# Mutating an antibody Fv against a Bacillales pullulanase

Target, a pullulanase or possibly one domain of it: MIKITEFTVEKINDPFGILTGDRYEYMLELDVPEDDELYTETGVSVKVIFRVEDGNRGIVKYDLMDKATSQPMDFELEDDEYAAIESFCLSNLPEEA

Starting Fv: VH: QVQLQQPGAELVKPGASVKLSCKASGYTSTLAAFHWVKQRPGRGLEWIGRINLNNGNTAYNEKFKSKATLTVDKPSSTAYMALSSLTSADSAVYYCAREDFAEFIGIEYWGQGTTLTVSS VL: QAVVTQESALTTSPGETVTLTCRSSTGAVTKYQFVNWVQEKPDHLFTGLIGGFGNRIPGVPARFSGSLIGDKAALTITGGQTEDEAIYFCALQYDTVWVFGGGTKLTVL

A model of the two together, with the target as the first chain:
């Protein structure tokens, strides 16, 4: 039901070496149907912190935001939306991850 | 509307290499991957690998890592699979298929396949 | 290496409901596992039916639905038609790799 229209991904720097595994910050732009609870006229963005550690890959944290204002949205992803975004992040990791 | 165009047949000699093509038309999104699948009678479908159109990342079935090399030309939305050191075991129909990441559809469109014949 | 298992053949009649299953050798198929269902008709015509997490691909008839049943993925054809006679493959994603099932030949008599 949701659609990803654009994204960026950047590896998070860990200069002090305190994180286990690698972390990536995804910024996803969503196109949400008008009848969905997440719908806004200005659009929805999702910031995702994605972890890659030996044998473990997944979302650590996500934040839903209004695209125009960057204000947090007080909503949670449905289970299928969560799983879809996790799969997207897994499929689009930078090659040198 | 959206179509994946593959050559119908390729005839090559043992020991040679071949580069198979798969051109997507009617679709311009780069949030996609191209998959390659081998079909032989009695051996089912074997997934060879995929290539991400947007960043060129690949994933391979381990069985095919030394046989197949996947590349993509982003401006033309064309995927390629190079097969090396051909033997009669490589004779098969090879399909490309396109996976859509943006709408979470998965593998949506299939090419009609290229019949590869490796013959002396 | 993972093995994906499907019924080798099933028979149904027009108007009947039939369910095809797709089993993973590594354990239960979960809601987080990407599952595709593909139809092969004569002349090597492959058409995607179900993608993602049970989502019907646009243009696919509503009688086709994807789900999880117990620890397996399932394709249900509700009110099957004679044109549904085909071979049906499932494919499962394991991390970055995909594995196809052996395919189910569906006969509609």
């Amino acid at each position: 039901m949701i659609k990803i229209t654009e994204f960026t991904v950047e590896k998070i720097n860990d200069p002090f070496g305190i994180l286990t595994g690698d972390r990536y910050e995804y910024m996803l732009e969503l196109d949400v149907p008008e009848d969905d609870e997440l719908y806004t006229e200005t659009g929805v963005s999702v910031k995702v912190i994605f972890r890659v550690e030996d044998g473990n890959r997944g979302i650590v944290k996500y934040d839903l935001m209004d695209k125009a204002t960057s204000q947090p949205m007080d909503f949670e992803l449905e289970d299928d939306e969560y799983a879809a975004i996790e799969s997207f992040c897994l499929s689009n990791l930078p090659e040198e991850a | 509307q959206v179509q994946l165009q593959q050559p119908g047949a390729e005839l090559v000699k043992p020991g040679a290499s071949v580069k198979l093509s798969c051109k997507a038309s009617g679709y311009t999104s780069t949030l996609a991957a191209f998959h390659w699948v081998k079909q032989r009678p009695g051996r089912g479908l074997e997934w060879i690998g995929r290539i991400n159109l947007n960043n060129g990342n690949t994933a391979y079935n381990e069985k095919f890592k030394s046989k197949a090399t996947l590349t993509v030309d982003k401006p033309s939305s064309t995927a390629y699979m190079a097969l090396s050191s051909l033997t009669s075991a490589d004779s098969a129909v090879y399909y490309c298929a396109r996976e859509d990441f943006a709408e979470f559809i998965g593998i949506e469109y299939w090419g009609q396949g290229t019949t590869l014949t490796v013959s002396s | 290496q993972a093995v994906v298992t499907q019924e080798s053949a099933l028979t149904t009649s027009p108007g009947e409901t039939v369910t095809l299953t797709c089993r993973s050798s590594t354990g239960a198929v979960t809601k987080y596992q990407f599952v595709n269902w593909v139809q092969e008709k004569p002349d090597h015509l492959f058409t995607g039916l179900i993608g993602g997490f049970g989502n019907r691909i646009p243009g696919v008839p509503a009688r086709f639905s994807g789900s999880l049943i117990g620890d397996k993925a399932a394709l249900t054809i509700t009110g099957g038609q004679t044109e549904d006679e085909a071979i049906y493959f499932c494919a499962l994603q394991y991390d970055t790799v995909w594995v196809f099932g052996g395919g189910t030949k569906l006969t509609v008599l």

The site spans the target's N-terminal strand, a helix carrying Ala83, Ala84, Phe88 and Ser91, the loop after that helix, and Arg57 on another strand. Binder residues take the prefix H: (heavy chain) or L: (light chain), and target residues have none. Numbering is sequential along each chain and follows no antibody scheme.

All structures and outcomes here are computed predictions, not laboratory measurements. Each trial mutates the best design so far, called the template, and is compared with it.

## Trial 1

What does H:F101L do in CDR-H3?

Result: The predicted effect is negative. H:Phe101 rests against Phe88 and Ser91, and with leucine the Fv has no reliable placement. A smaller, nonaromatic side chain probably covers this part of the helix less well.

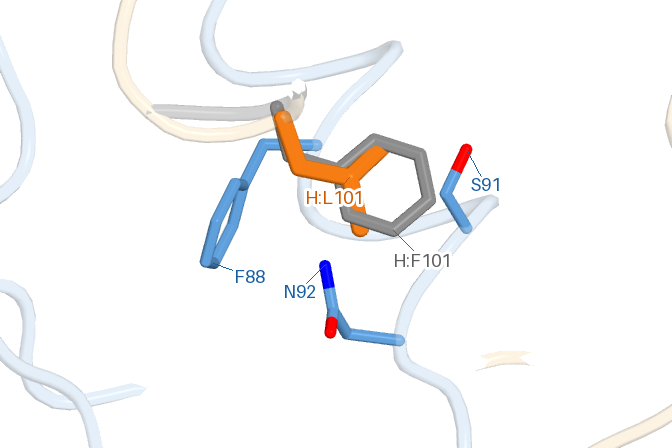
H:F101L near Phe88, Ser91 and Asn92, with the old side chain gray, the new one orange and target residues blue. Throughout, dashed lines are the polar contacts of just the one model drawn; the text counts only contacts that most of the models share.

## Trial 2

How does H:N55G + L:F53Y + L:D95H fare?

Result: It comes out behind in the prediction. In the template, H:Asn55 grazes Asn92 and Leu93, L:Phe53 covers Ala83 and Ala84, and L:Asp95 forms a salt bridge with Arg57. The variant's contacts are uncertain. Losing the negative charge may matter, but no mutation is isolated.

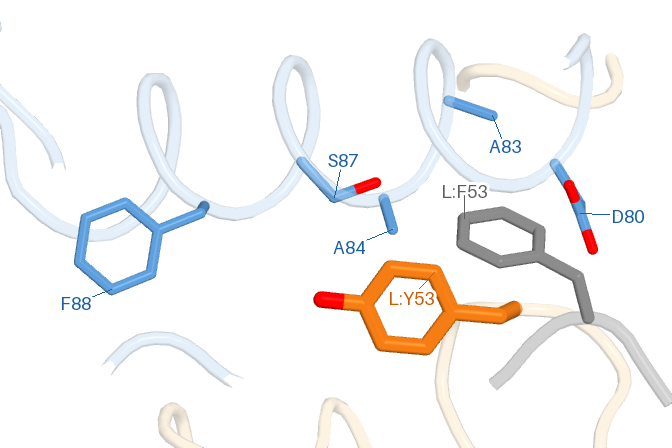
L:F53Y beside Asp80, Ala83, Ala84 and Ser87.

## Trial 3

What happens with L:D95S alone?

Result: This mutation is expected to hurt. No dependable bound arrangement emerges. Serine is polar but uncharged, which suggests that the position opposite Arg57 benefits from aspartate's salt bridge.

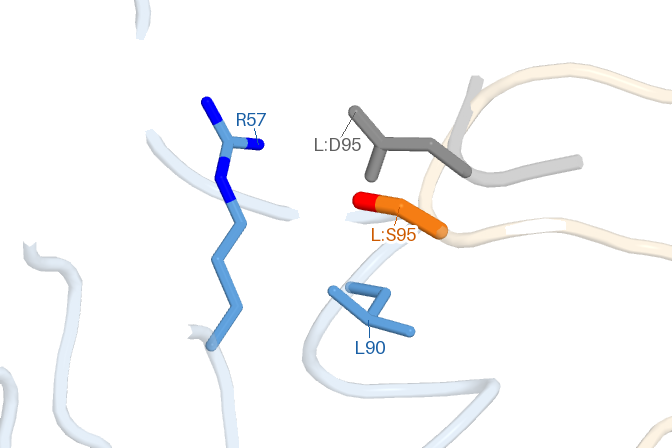
L:D95S with Arg57 and Leu90.

## Trial 4

What is the effect of H:L31V + H:R50K + H:F104L?

Result: The set is predicted to destabilize the complex strongly. H:Leu31 normally lies against Ile4 and Phe7, H:Arg50 brushes Ser91, and H:Phe104 spans strand and helix through Ile2, Ile4, Ala84 and Phe88. The variant cannot be placed with confidence. Smaller hydrophobic side chains may leave gaps, though each mutation's share is unknown.

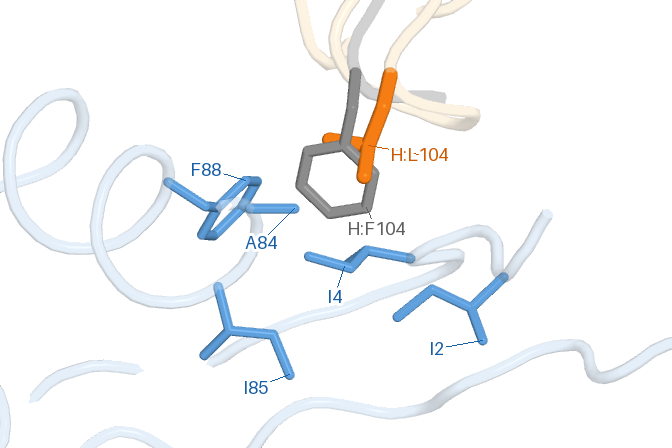
H:F104L laid onto the template's pose, among Ile2, Ile4, Ala84 and Phe88.

## Trial 5

How does L:F53W + L:Y94H compare with the template?

Result: The pair is predicted to be about neutral and is not kept. L:Trp53 covers Ala83 and Ala84 as phenylalanine does, so these small residues appear to leave room for a larger ring. Neither L:Tyr94 nor L:His94 makes lasting contact with the target.

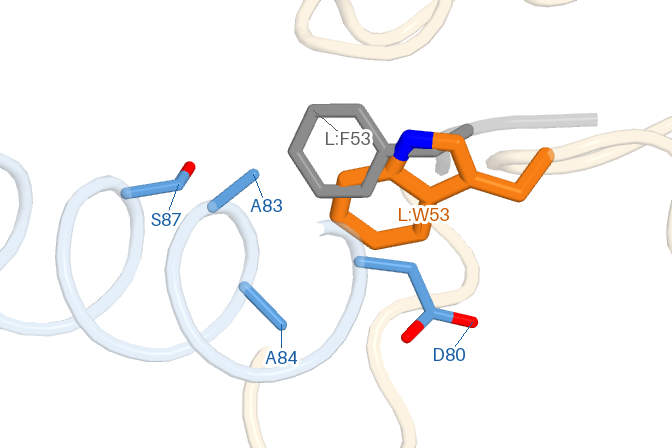
L:F53W next to Asp80, Ala83, Ala84 and Ser87.

## Trial 6

What follows from H:F104Y + L:F53N?

Result: The predicted effect is strongly negative, and the binding mode becomes unclear. Tyrosine brings a hydroxyl to the nonpolar patch of Ile2, Ile4, Ala84 and Phe88, while asparagine replaces the ring over Ala83 and Ala84. Burying polar groups without partners is costly, which could apply at either position.

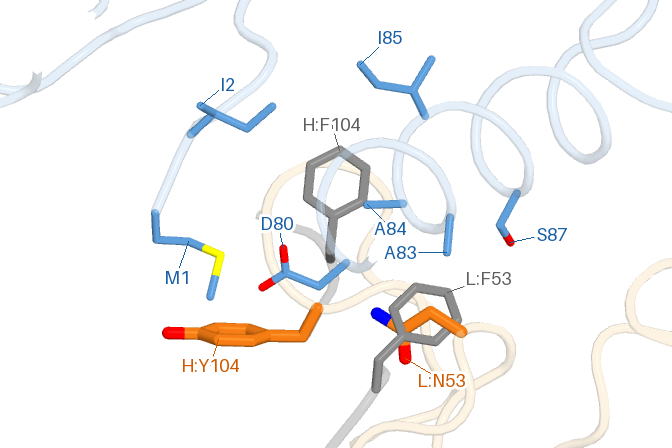
H:F104Y + L:F53N with Ile2, Ala83, Ala84 and Ile85.

## Trial 7

Where does H:N52L + L:Y32W + L:F53L land?

Result: It comes out behind in the prediction, with no settled position on the target. Leucine cannot reproduce the hydrogen bonding of H:Asn52 to Asn92 and the Ser91 backbone, and L:F53L removes the ring over the helix alanines. Either could contribute, as could the change at L:Tyr32, although that residue has no steady contact.

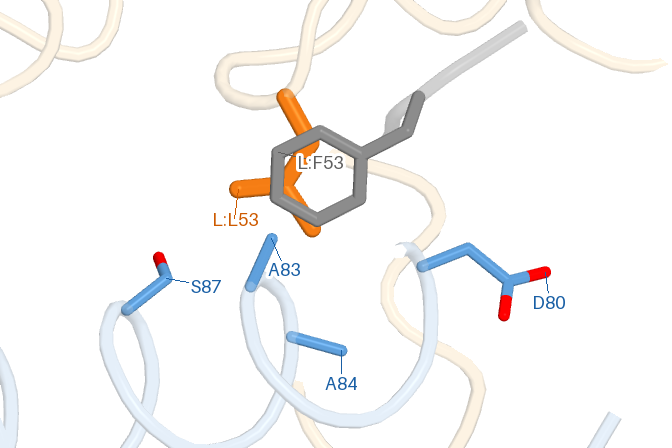
L:F53L near Asp80, Ala83, Ala84 and Ser87.

## Trial 8

What does H:F101I + L:K31R + L:D95L do?

Result: The combination is predicted to be deleterious. It removes the ring beside Phe88 and the charge facing Arg57, while L:Lys31 only skims Ala83 to begin with. The new contacts are unresolved, but the loss agrees with trials 1 and 3.

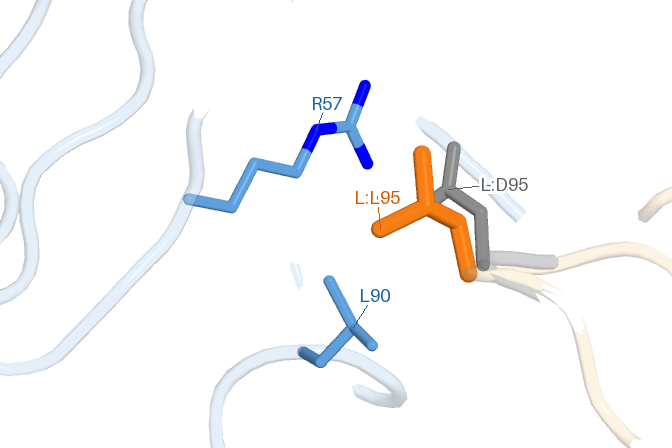
L:D95L beside Arg57 and Leu90.

## Trial 9

How does the complex respond to H:R50L + L:K31H + L:F53Y?

Result: These mutations are predicted to destabilize it, and no trustworthy arrangement appears. In the template, H:Arg50 and L:Lys31 lightly touch Ser91 and Ala83 respectively, and L:Phe53 sits on Ala83 and Ala84. L:F53Y also features in trial 2, but the contacts do not identify a cause.

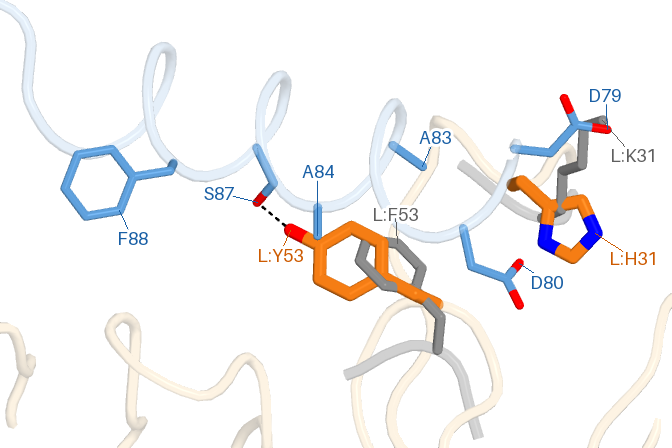
L:F53Y + L:K31H with Asp79, Asp80, Ala83 and Ala84.

## Trial 10

What comes of H:N54R + H:A102S + L:F53W?

Result: The predicted effect is positive, and this design becomes the template. Where H:Asn54 hardly reaches Phe7, H:Arg54 lies against it, hydrogen-bonds to its backbone and forms a salt bridge with Glu6. H:Ser102 keeps the backbone-to-backbone hydrogen bond with Ile4 and adds contact with Lys3. L:Trp53 covers the same alanines as phenylalanine. Arginine's reach and charge offer a plausible explanation, though that mutation is not tested alone.

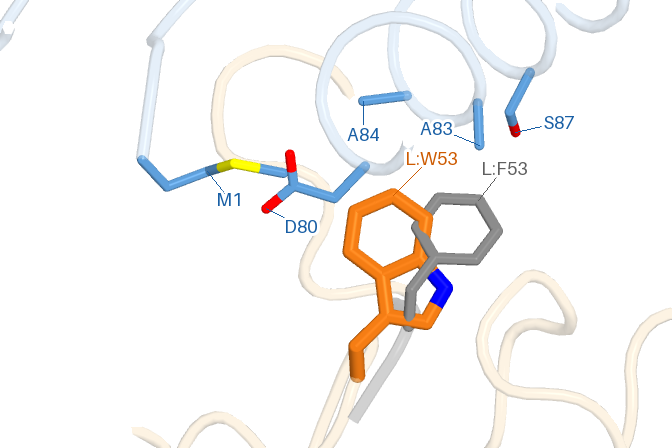
L:F53W among Met1, Asp80, Ala83, Ala84 and Ser87.

## Trial 11

How does H:R50A + H:R54H + L:Q93N fare?

Result: It comes out far behind in the prediction. In this template, H:Arg50 hydrogen-bonds to Ser91, H:Arg54 engages Glu6 and Phe7, and L:Gln93 just reaches Ser87 and Ser91. The variant's placement is uncertain, but every replacement is shorter, and lost reach and charge may together account for the drop.

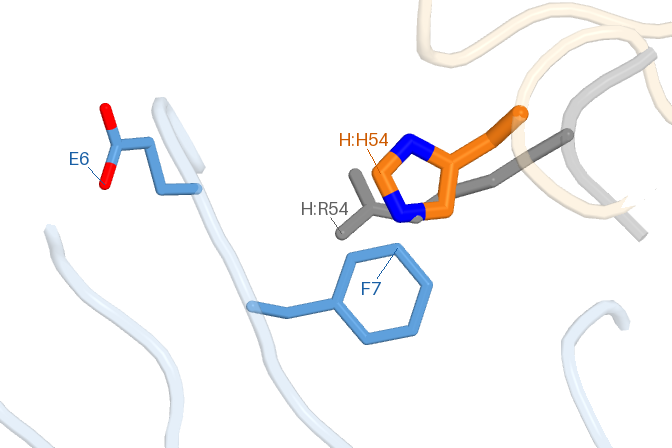
H:R54H with Glu6 and Phe7.

## Trial 12

What happens with H:S102P + L:Y32R + L:F34Y?

Result: The set is expected to hurt badly, and it yields no clear binding mode. Proline lacks a backbone NH and restricts the loop, so it may disrupt the pairing of H:Ser102 with Ile4. L:Tyr32 and L:Phe34 rest on Ala83 and Ser87 respectively in this template, so their replacements may also contribute.

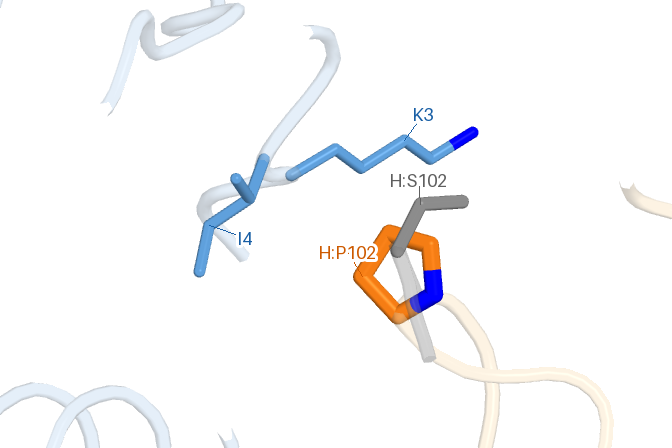
H:S102P alongside Lys3 and Ile4.

## Trial 13

What does H:L31S do on its own?

Result: It is predicted to be highly deleterious. H:Leu31 in CDR-H1 nestles against Ile4 and Phe7, and with serine the Fv no longer docks convincingly. This nonpolar stretch of strand seems to need hydrophobic bulk, a reading compatible with the smaller valine in trial 4.

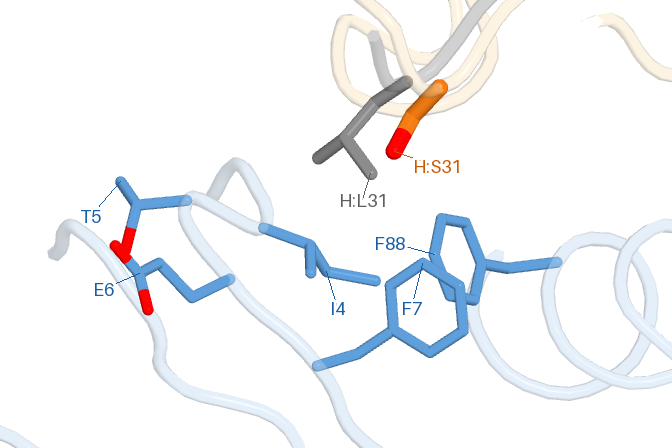
H:L31S near Ile4, Thr5, Phe7 and Phe88.

## Trial 14

What is the effect of L:Q93R in CDR-L3?

Result: The mutation is predicted to stabilize the complex and joins the template. L:Gln93 makes only glancing contact with Ser87 and Ser91, whereas L:Arg93 hydrogen-bonds to Ser87. Meanwhile H:Arg50 loses its hydrogen bond and packing with Ser91. The longer donor's contact with the helix apparently outweighs that loss.

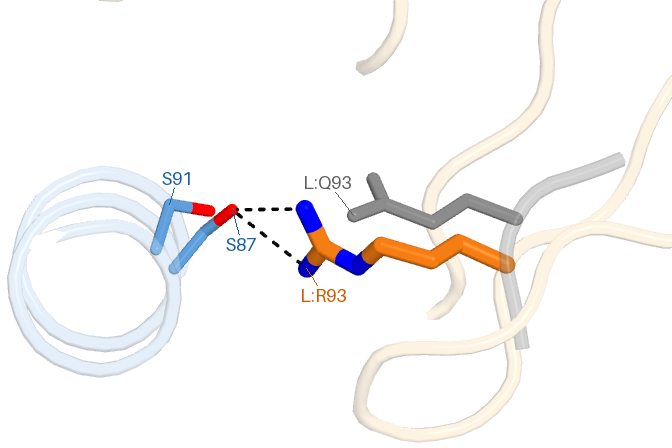
L:Q93R with Ser87 and Ser91.

## Trial 15

How does H:N57V + L:T96V compare?

Result: The pair is predicted to be beneficial and is carried forward. H:Asn57 hydrogen-bonds to the backbone of Leu93 and Glu95 and lies against Glu95 and Glu96. H:Val57 gives up the hydrogen bonding but extends the packing to Pro94. L:Val96 meets Leu90 as threonine does, without the hydroxyl. A better nonpolar match at either site could explain the gain.

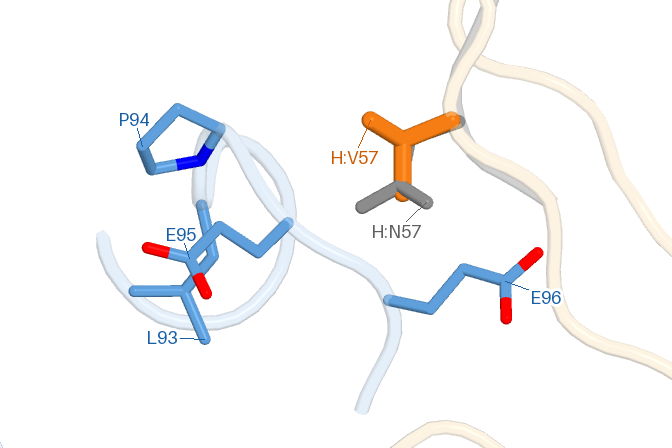
H:N57V beside Leu93, Pro94, Glu95 and Glu96.

## Which design is best overall?

The design from trial 15 comes out far ahead of the start in the prediction. It carries H:N54R + H:N57V + H:A102S + L:F53W + L:Q93R + L:T96V.

Final Fv: VH: QVQLQQPGAELVKPGASVKLSCKASGYTSTLAAFHWVKQRPGRGLEWIGRINLRNGVTAYNEKFKSKATLTVDKPSSTAYMALSSLTSADSAVYYCAREDFSEFIGIEYWGQGTTLTVSS VL: QAVVTQESALTTSPGETVTLTCRSSTGAVTKYQFVNWVQEKPDHLFTGLIGGWGNRIPGVPARFSGSLIGDKAALTITGGQTEDEAIYFCALRYDVVWVFGGGTKLTVL

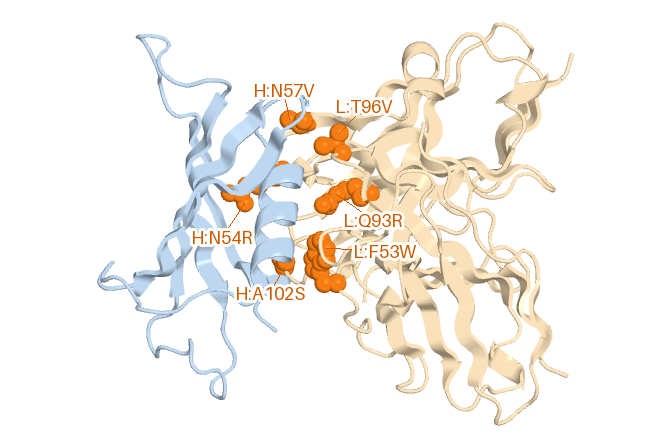
The final complex, with the target pale blue, the binder pale orange and side chains that differ from the start as orange spheres.

## What does this target want from a binder?

The predictions favor a hydrophobic center across the strand and helix: H:Leu31 on Ile4 and Phe7, aromatic H:Phe101 on Phe88, and H:Phe104 among Ile2, Ile4, Ala84 and Phe88. Single mutations support the first two, while the case for H:Phe104 rests on combinations. Either L:Phe53 or L:Trp53 suits Ala83 and Ala84.

Around this center, they favor matched polar partners, most clearly acidic L:Asp95 for Arg57 and the long donor L:Arg93 for Ser87. The final model also pairs H:Arg54 with Glu6, H:Glu103 with Lys3 and L:Lys31 with Asp79. H:Asn52 hydrogen-bonds to the end of the helix, and the backbone of H:Ser102 to Ile4. The small nonpolar H:Val57 and L:Val96 are favored as a pair, near Pro94 and Leu90 respectively.

The predictions argue against shrinking the central hydrophobic side chains, making them polar, or removing the charge opposite Arg57. With less certainty, because these changes come only in groups, they also disfavor shortening the CDR-H2 arginines and putting proline where CDR-H3 pairs with the target's strand.